Mutational analysis of a minibinder against bacterial 3-dehydroquinate dehydratase

This site on bacterial 3-dehydroquinate dehydratase posed a mixed chemical problem: its strands presented backbone groups in need of hydrogen-bond partners, while the surrounding surface interspersed nonpolar patches with charged side chains. All structures and outcomes described here were computational predictions, untested by experiment.

Target sequence: MEEIHDALRGAAVPLGLDLAFFQSNHEGALIDRLHARDFDVAIVNAGGLTHTSIALRDALSAVQRPFIEVHLSDPARREPFRHVNYLADIALESIVGQGPRGYELALESIARRFGETHG

Starting 66-residue binder: QEFRRRRRFRSAELQARLIRALDRLIARAERAGDSPRNRARLAQLRRRREVFENGEILARALVLQQ

Structure prediction before any mutation:
Amino acid sequence: MEEIHDALRGAAVPLGLDLAFFQSNHEGALIDRLHARDFDVAIVNAGGLTHTSIALRDALSAVQRPFIEVHLSDPARREPFRHVNYLADIALESIVGQGPRGYELALESIARRFGETHG
Amino acid sequence: QEFRRRRRFRSAELQARLIRALDRLIARAERAGDSPRNRARLAQLRRRREVFENGEILARALVLQQ
Repeated sequence: MEEIHDALRGAAVPLGLDLAFFQSNHEGALIDRLHARDFDVAIVNAGGLTHTSIALRDALSAVQRPFIEVHLSDPARREPFRHVNYLADIALESIVGQGPRGYELALESIARRFGETHG
Repeated sequence: QEFRRRRRFRSAELQARLIRALDRLIARAERAGDSPRNRARLAQLRRRREVFENGEILARALVLQQ
């Protein structure tokens, strides 16, 4: 986890992004973190909560900040109960099945969307 | 339109930390030799450093994970 976070911090610097990380197994903690509203965009890997949590969906909608959904593996290739997704329809983008590279792709997408970078 | 708003560092401490990170990347690129790819990378890093010195960031991003 920390090795991935350090790599992402390094990738984010040349893109002009200030990264914060928050990890929790607790739905309420994730919701509380969103309500700090100290970010412009989120990258959300909600794990199993993607398929179960209307509360997390409501929090993501309520904070009025865009987010990119990330799944390291492809939920469509897993158990049928993972085919329901409460987040994708309100996300800016879903990045699926890319492993840890999905986070870097999300950073690059954010940089394109927030920047006038490529002229 | 929200994607084009100018944003600022939360603190001078964060700004200084990110400028130091850029300076480390610039130093590594300066030692990596002369190539068209490396020249483009150096130009990008130096442009970003100038923006950071002016106190600006592109965005604050939160990585939220279960």

The binder's C-terminal strand lay between two target strands, hydrogen-bonding to Asp18, Ala20, Phe22 and Ser24 on one side and to Asp40, Val41, Ile43 and Asn45 on the other. Its two helices rested against the target from Val13 to Asp18, and its N-terminal loop reached target Phe114. Each variant was made from and compared with the reference, the best design up to that point.

For the binder carrying L58I, the predicted association was on par with the reference, and leucine was kept. In the loop preceding the binder's strand, isoleucine preserved the backbone hydrogen bond to target Gly16 and the packing against Leu17, Phe114 and Gly115. Contact with target Ala111 was lost at no apparent cost.

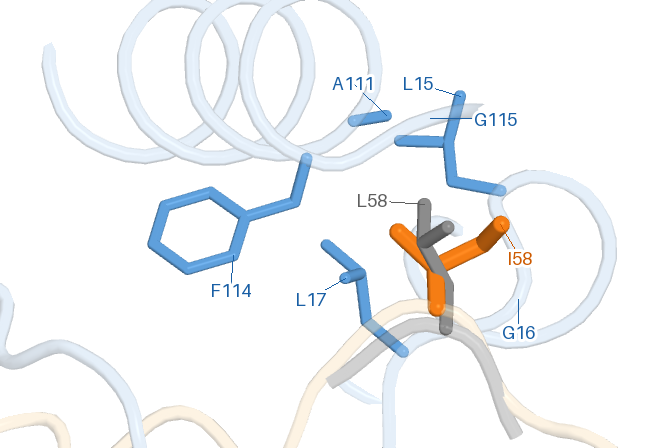
L58I, with the old side chain in gray, the new one in orange, and target residues including Gly16, Leu17, Ala111 and Phe114 in blue. Each close-up shows one of several predicted models, with close polar atoms joined by dashes; the description keeps to bonds found in a majority of the models.

In silico, A21L raised affinity, and the variant became the reference. Both residues at this first-helix position touched target Val13, but the larger leucine probably buried more nonpolar surface. Binder Leu45 also gained contact with target Pro14.

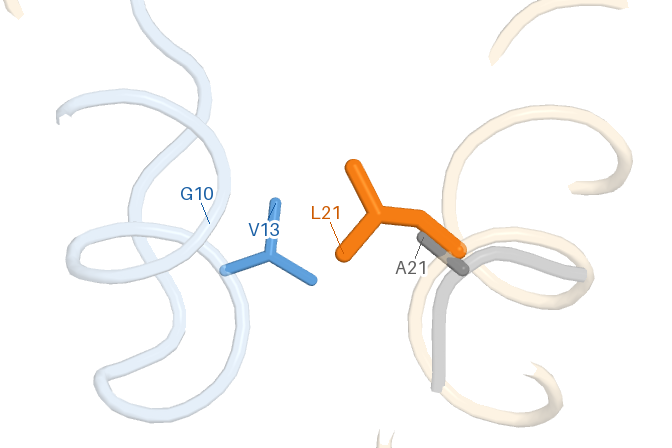
A21L beside target Gly10 and Val13.

The predicted consequence of A61P was weakened binding, and it was not retained. Ala61, in the binder's strand, had formed backbone hydrogen bonds with target Asp18 and Ala20. Proline, which lacks an amide hydrogen, lost the Asp18 bond, and neighboring binder Arg60 lost its bond to target Val41. New packing against target Leu17 and Leu19 apparently did not compensate.

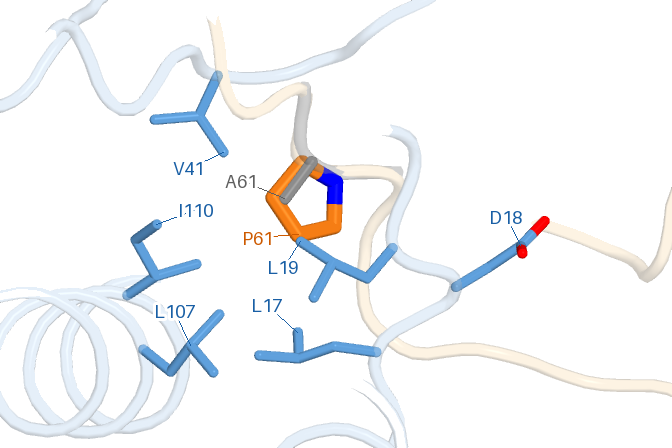
A61P with target Leu17, Asp18, Leu19 and Val41.

Engineered into the reference, L25M loosened modelled binding and was set aside. Leucine and methionine both lay against target Pro14 from the first helix, so the contacts did not explain the difference.

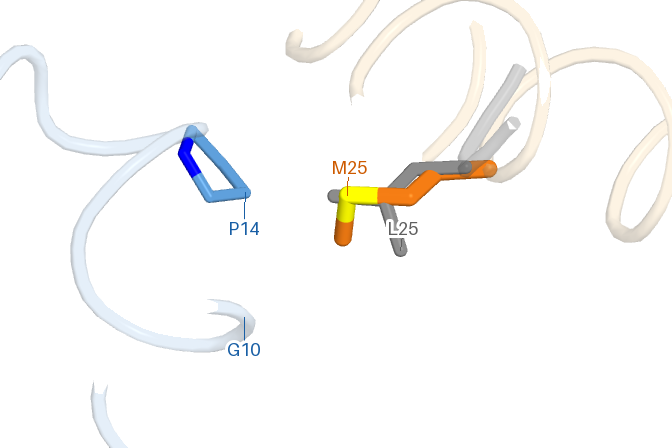
L25M near target Gly10 and Pro14.

With R60P, the computed association was strongly disfavored relative to the reference. The binder's strand arginine had formed a salt bridge with target Asp40 and hydrogen bonds to the backbone of Asp38, Asp40 and Val41. The variant could not be placed reliably on the target, plausibly because proline removed both the charge and a backbone donor needed for strand pairing.

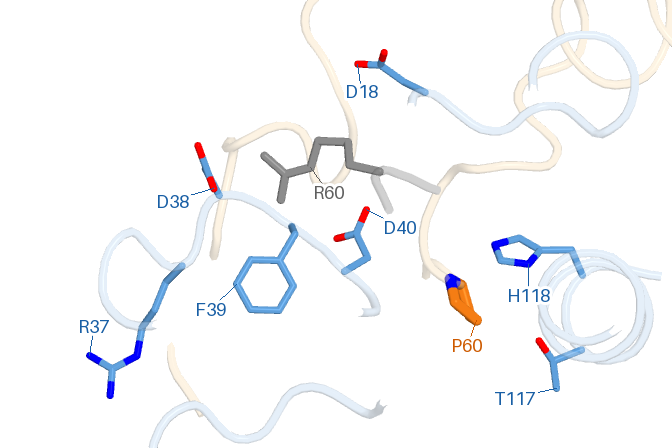
R60P, superimposed on the earlier design's pose, with target Asp38, Phe39 and Asp40.

The R4L mutation was expected to lower affinity and was dropped. Arg4, in the binder's N-terminal loop, had only grazed target Thr117 and His118, and leucine made no persistent contact. The cost may have been indirect, since adjacent binder Phe3 lost its hold on target Phe114 and Thr117.

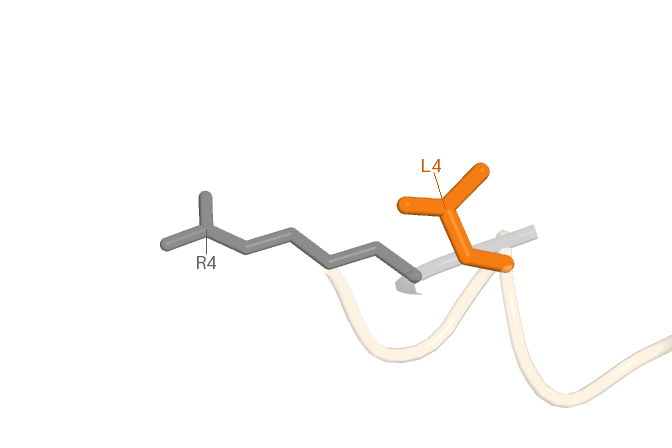
R4L, with the old binder superimposed on the new pose and no target residue near enough to be drawn.

The modelled effect of F3S was weaker binding, so phenylalanine stayed. Binder Phe3 had rested against target Phe114 and Thr117, with backbone hydrogen bonds to Thr117 and His118. Serine merely brushed target Glu116, suggesting that the aromatic ring helped anchor the loop.

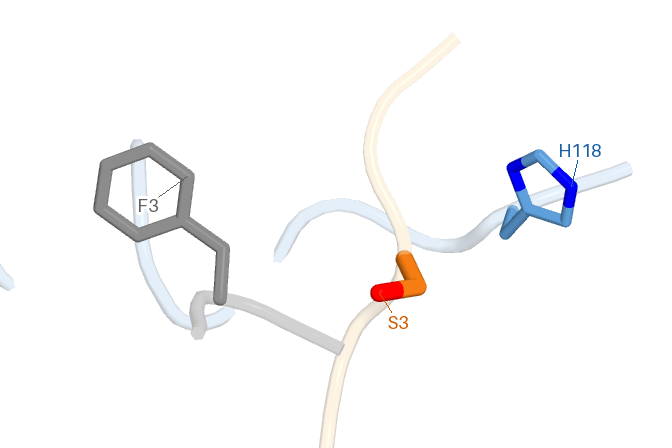
F3S near target His118, with the old binder superimposed on the new pose.

Introduced into the reference, L14R tightened predicted binding and was carried forward with A21L. Leu14, in the binder's first helix, had placed a nonpolar side chain against acidic target Asp18. Arginine kept that contact while adding a salt bridge to the carboxylate and a hydrogen bond to the backbone of target Leu19, a chemical match that probably accounted for the gain.

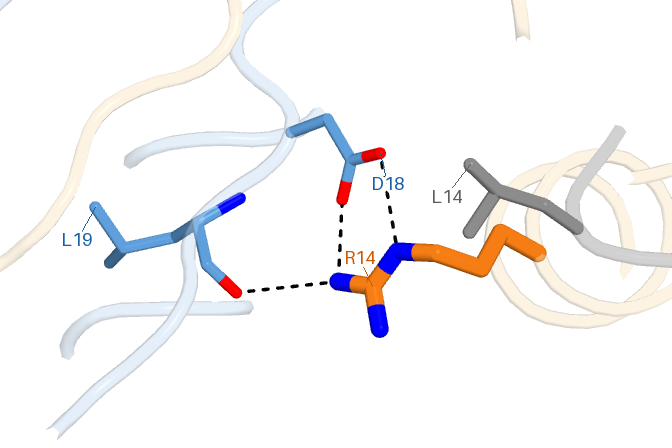
L14R with target Asp18 and Leu19.

For the A61K variant, predicted association was far less favorable than for the reference. Where binder Ala61 had paired with target Asp18 and Ala20, no dependable bound arrangement emerged with lysine. A long, charged side chain was probably ill suited to the nonpolar surroundings of this strand position.

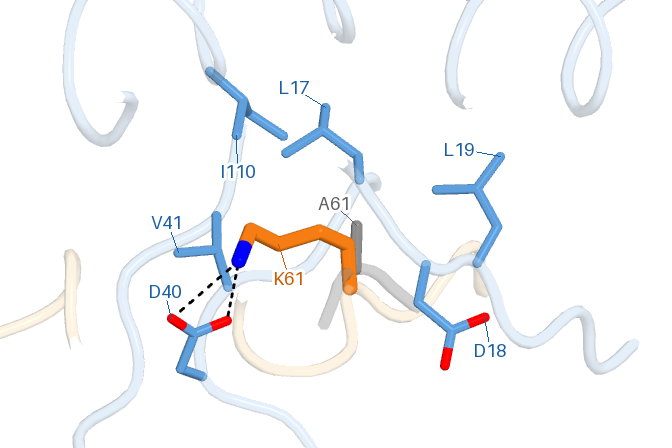
A61K among target Leu17, Leu19, Val41 and Ile110.

By computation, Q65A left affinity essentially unaltered, and glutamine was retained. Near the end of the binder's strand, alanine gave up hydrogen bonds to target His5 and Tyr103 and contact with Gln23, but kept the backbone bonds to Phe22 and Ser24. The backbone thus seemed to matter more here than the side chain.

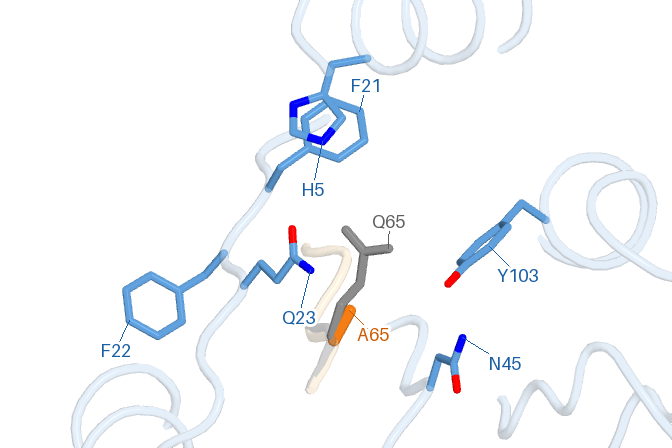
Q65A with target His5, Phe22, Gln23 and Tyr103.

The predicted result of R10L was greatly weakened binding. Binder Arg10, in the N-terminal loop, had no lasting target contact in the reference, whereas leucine settled against target Asp18. Binder Arg8 also replaced Arg7 as the partner of target Asp40 and Phe114. This rearrangement, or a nonpolar group beside the Asp18 charge, may have been costly, though neither clearly explained so large a loss.

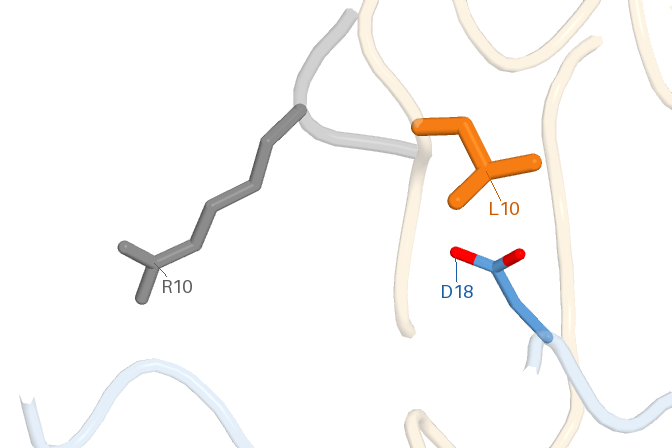
R10L beside target Asp18.

Engineered together into the reference, R6G, L58V and A61P preserved modelled binding and were not adopted. Binder loop position 6 made no stable contact before or after, and Val58 kept target Gly16, Leu17 and Phe114 while losing Ala111 and Gly115. Proline again traded the target Asp18 hydrogen bond for packing against Leu17 and Leu19. Its earlier penalty was not evident, but the reference had since changed, and no single mutation could be credited.

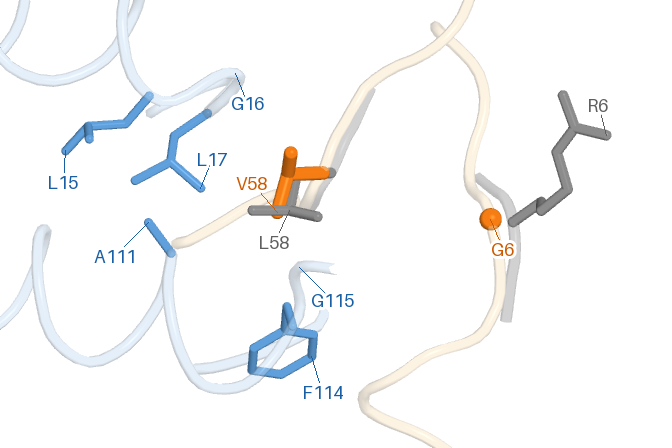
L58V and R6G, with target Gly16, Leu17, Ala111 and Phe114.

For the binder bearing F52V, computed association was strongly disfavored. From the binder's second helix, Phe52 had covered target Val13 and Gly16, which valine appeared too short to reach. Binder Arg48 also lost contact with target Gly16. Because glycine has no side chain, it can leave a flat surface suited to an aromatic ring.

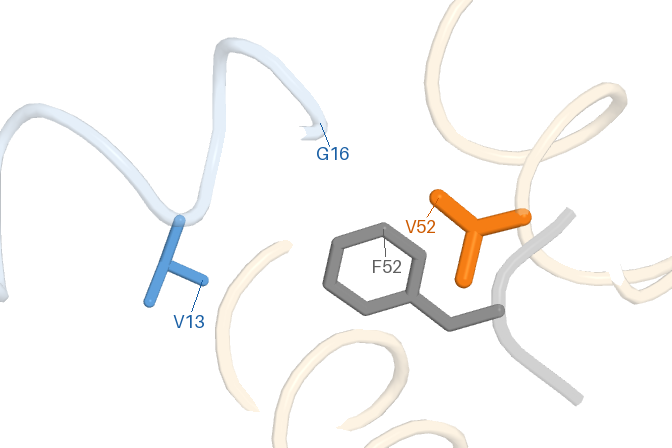
F52V with target Val13 and Gly16.

In silico, A61F lowered affinity sharply. Phenylalanine kept alanine's backbone bonds and added contacts with target Leu17, Leu19, Val41, Ile43, Leu107 and Ile110, while binder Arg7, Leu18 and Arg60 each lost an interaction. The ring may have crowded the target's nonpolar core, so that additional contacts did not mean a better fit.

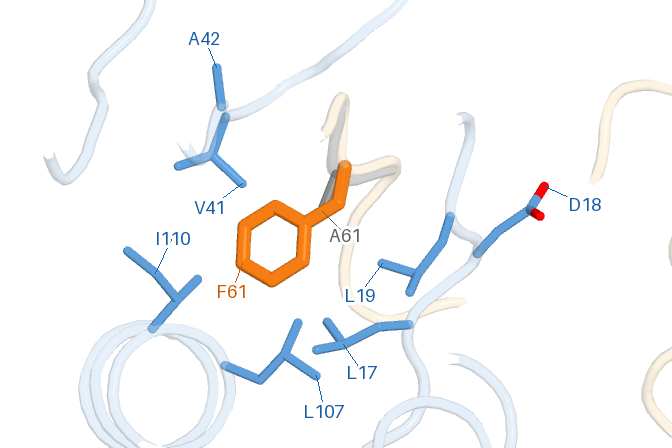
A61F among target Leu17, Leu19, Val41, Leu107 and Ile110.

The computed consequence of L58W was much weaker binding. Tryptophan retained the backbone bond to target Gly16 and reached Ile110 and Glu116 in place of Ala111, but binder Arg7 and Ala59 both lost contact with target Phe114. Its bulk probably disturbed the packing around this loop.

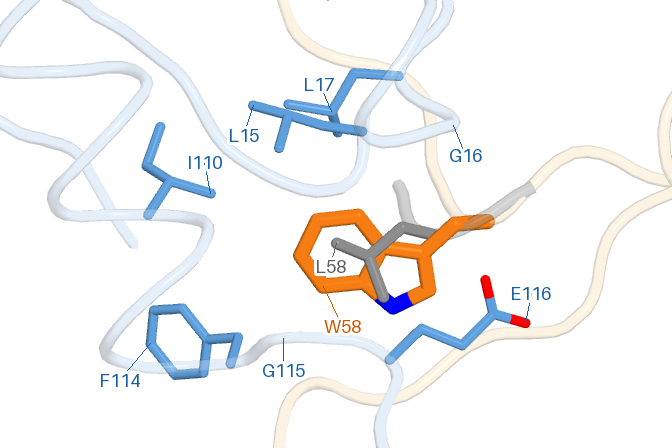
L58W with target Leu17, Ile110, Phe114 and Glu116.

Placed in the reference, L21V maintained predicted binding, and leucine remained. Valine lost contact with target Arg9 but still met Val13. Together with A21L, this suggested that a branched nonpolar side chain larger than alanine sufficed at this helix position.

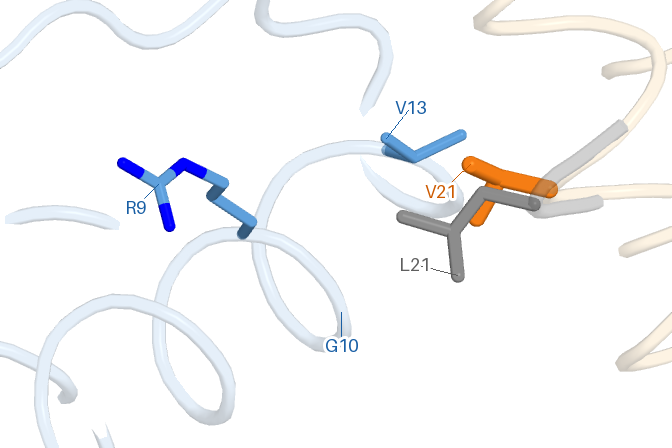
L21V near target Arg9, Gly10 and Val13.

For the binder combining R14Q, R48A and Q65A, predicted association fell far below that of the reference. Binder Gln14 hydrogen-bonded to target Asp18 but lost the salt bridge and the bond to Leu19. In the second helix, Ala48 still touched target Pro14 but lacked arginine's bonds to the Pro14 and Leu15 backbone. Binder Ala65 again kept only its backbone bonds. Since Q65A alone had been neutral, the loss probably arose from removing one or both arginines.

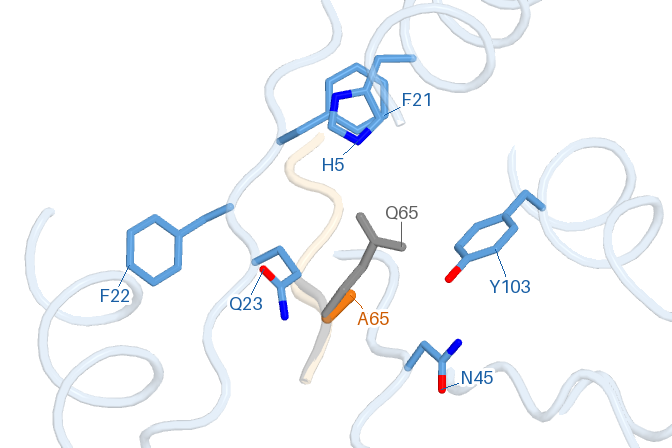
Q65A from the triple variant, with target His5, Phe22, Gln23 and Tyr103.

Together, L18M, L22A and L58V were predicted to raise affinity, and all three were retained. In the binder's first helix, Met18 kept contact with target Asp18 but left Val13, which Ala22 now only skimmed. Binder Val58 again held target Gly16, Leu17 and Phe114 while releasing Ala111 and Gly115. Binder Leu25 shifted from target Pro14 to Gly10 and Val13, and binder Phe9 reached target Asp18. The helix may have settled more favorably, but the individual contributions were not separated.

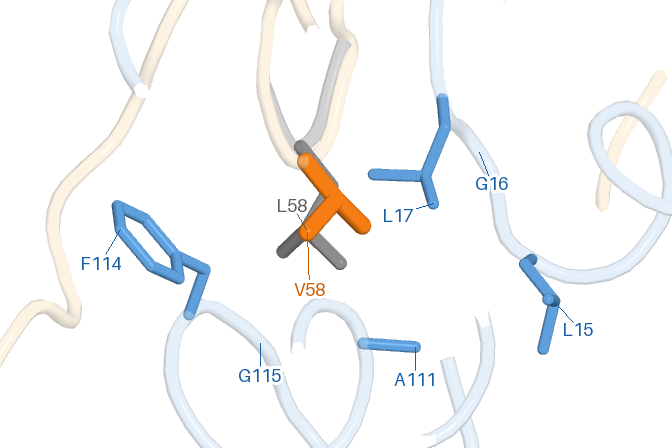
L58V from the triple variant, with target Gly16, Leu17, Ala111 and Phe114.

This variant was the best overall, carrying L14R, L18M, A21L, L22A and L58V. It was predicted to bind far better than the starting design, and its interface was modelled with confidence.

Final binder sequence: QEFRRRRRFRSAERQARMIRLADRLIARAERAGDSPRNRARLAQLRRRREVFENGEIVARALVLQQ

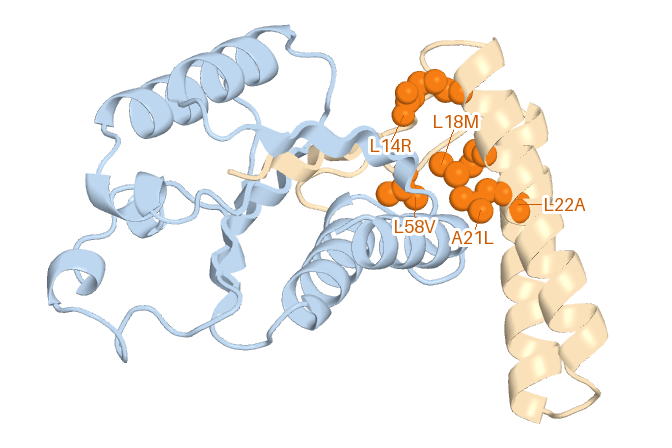
The final complex, with the target in pale blue, the binder in pale orange, and side chains that differ from the start as orange spheres.

Overall, the predictions favored a binder whose residues 58 to 66 paired through their backbone with the two target strands and adjoining loops. Within this segment they favored a medium aliphatic residue at 58, arginine at 60 facing target Asp40, and a small alanine at 61. Binder Leu62, Val63 and Leu64 supplied nonpolar packing but were never varied, while the Gln65 side chain appeared dispensable. Elsewhere, they favored arginine at 14 for target Asp18, leucine or valine at 21 for target Val13, leucine at 25, and phenylalanines at 3 and 52 for target Phe114 and Gly16, respectively. Arginine at 48 may also have helped, although it was never tested alone. The changes predicted to be best avoided were proline in the strand, especially at 60, charge or bulk at 61, tryptophan at 58, small replacements for the phenylalanines at 3 and 52, and leucine in place of the loop arginines at 4 and 10, even though those arginines had made little direct contact when they were mutated.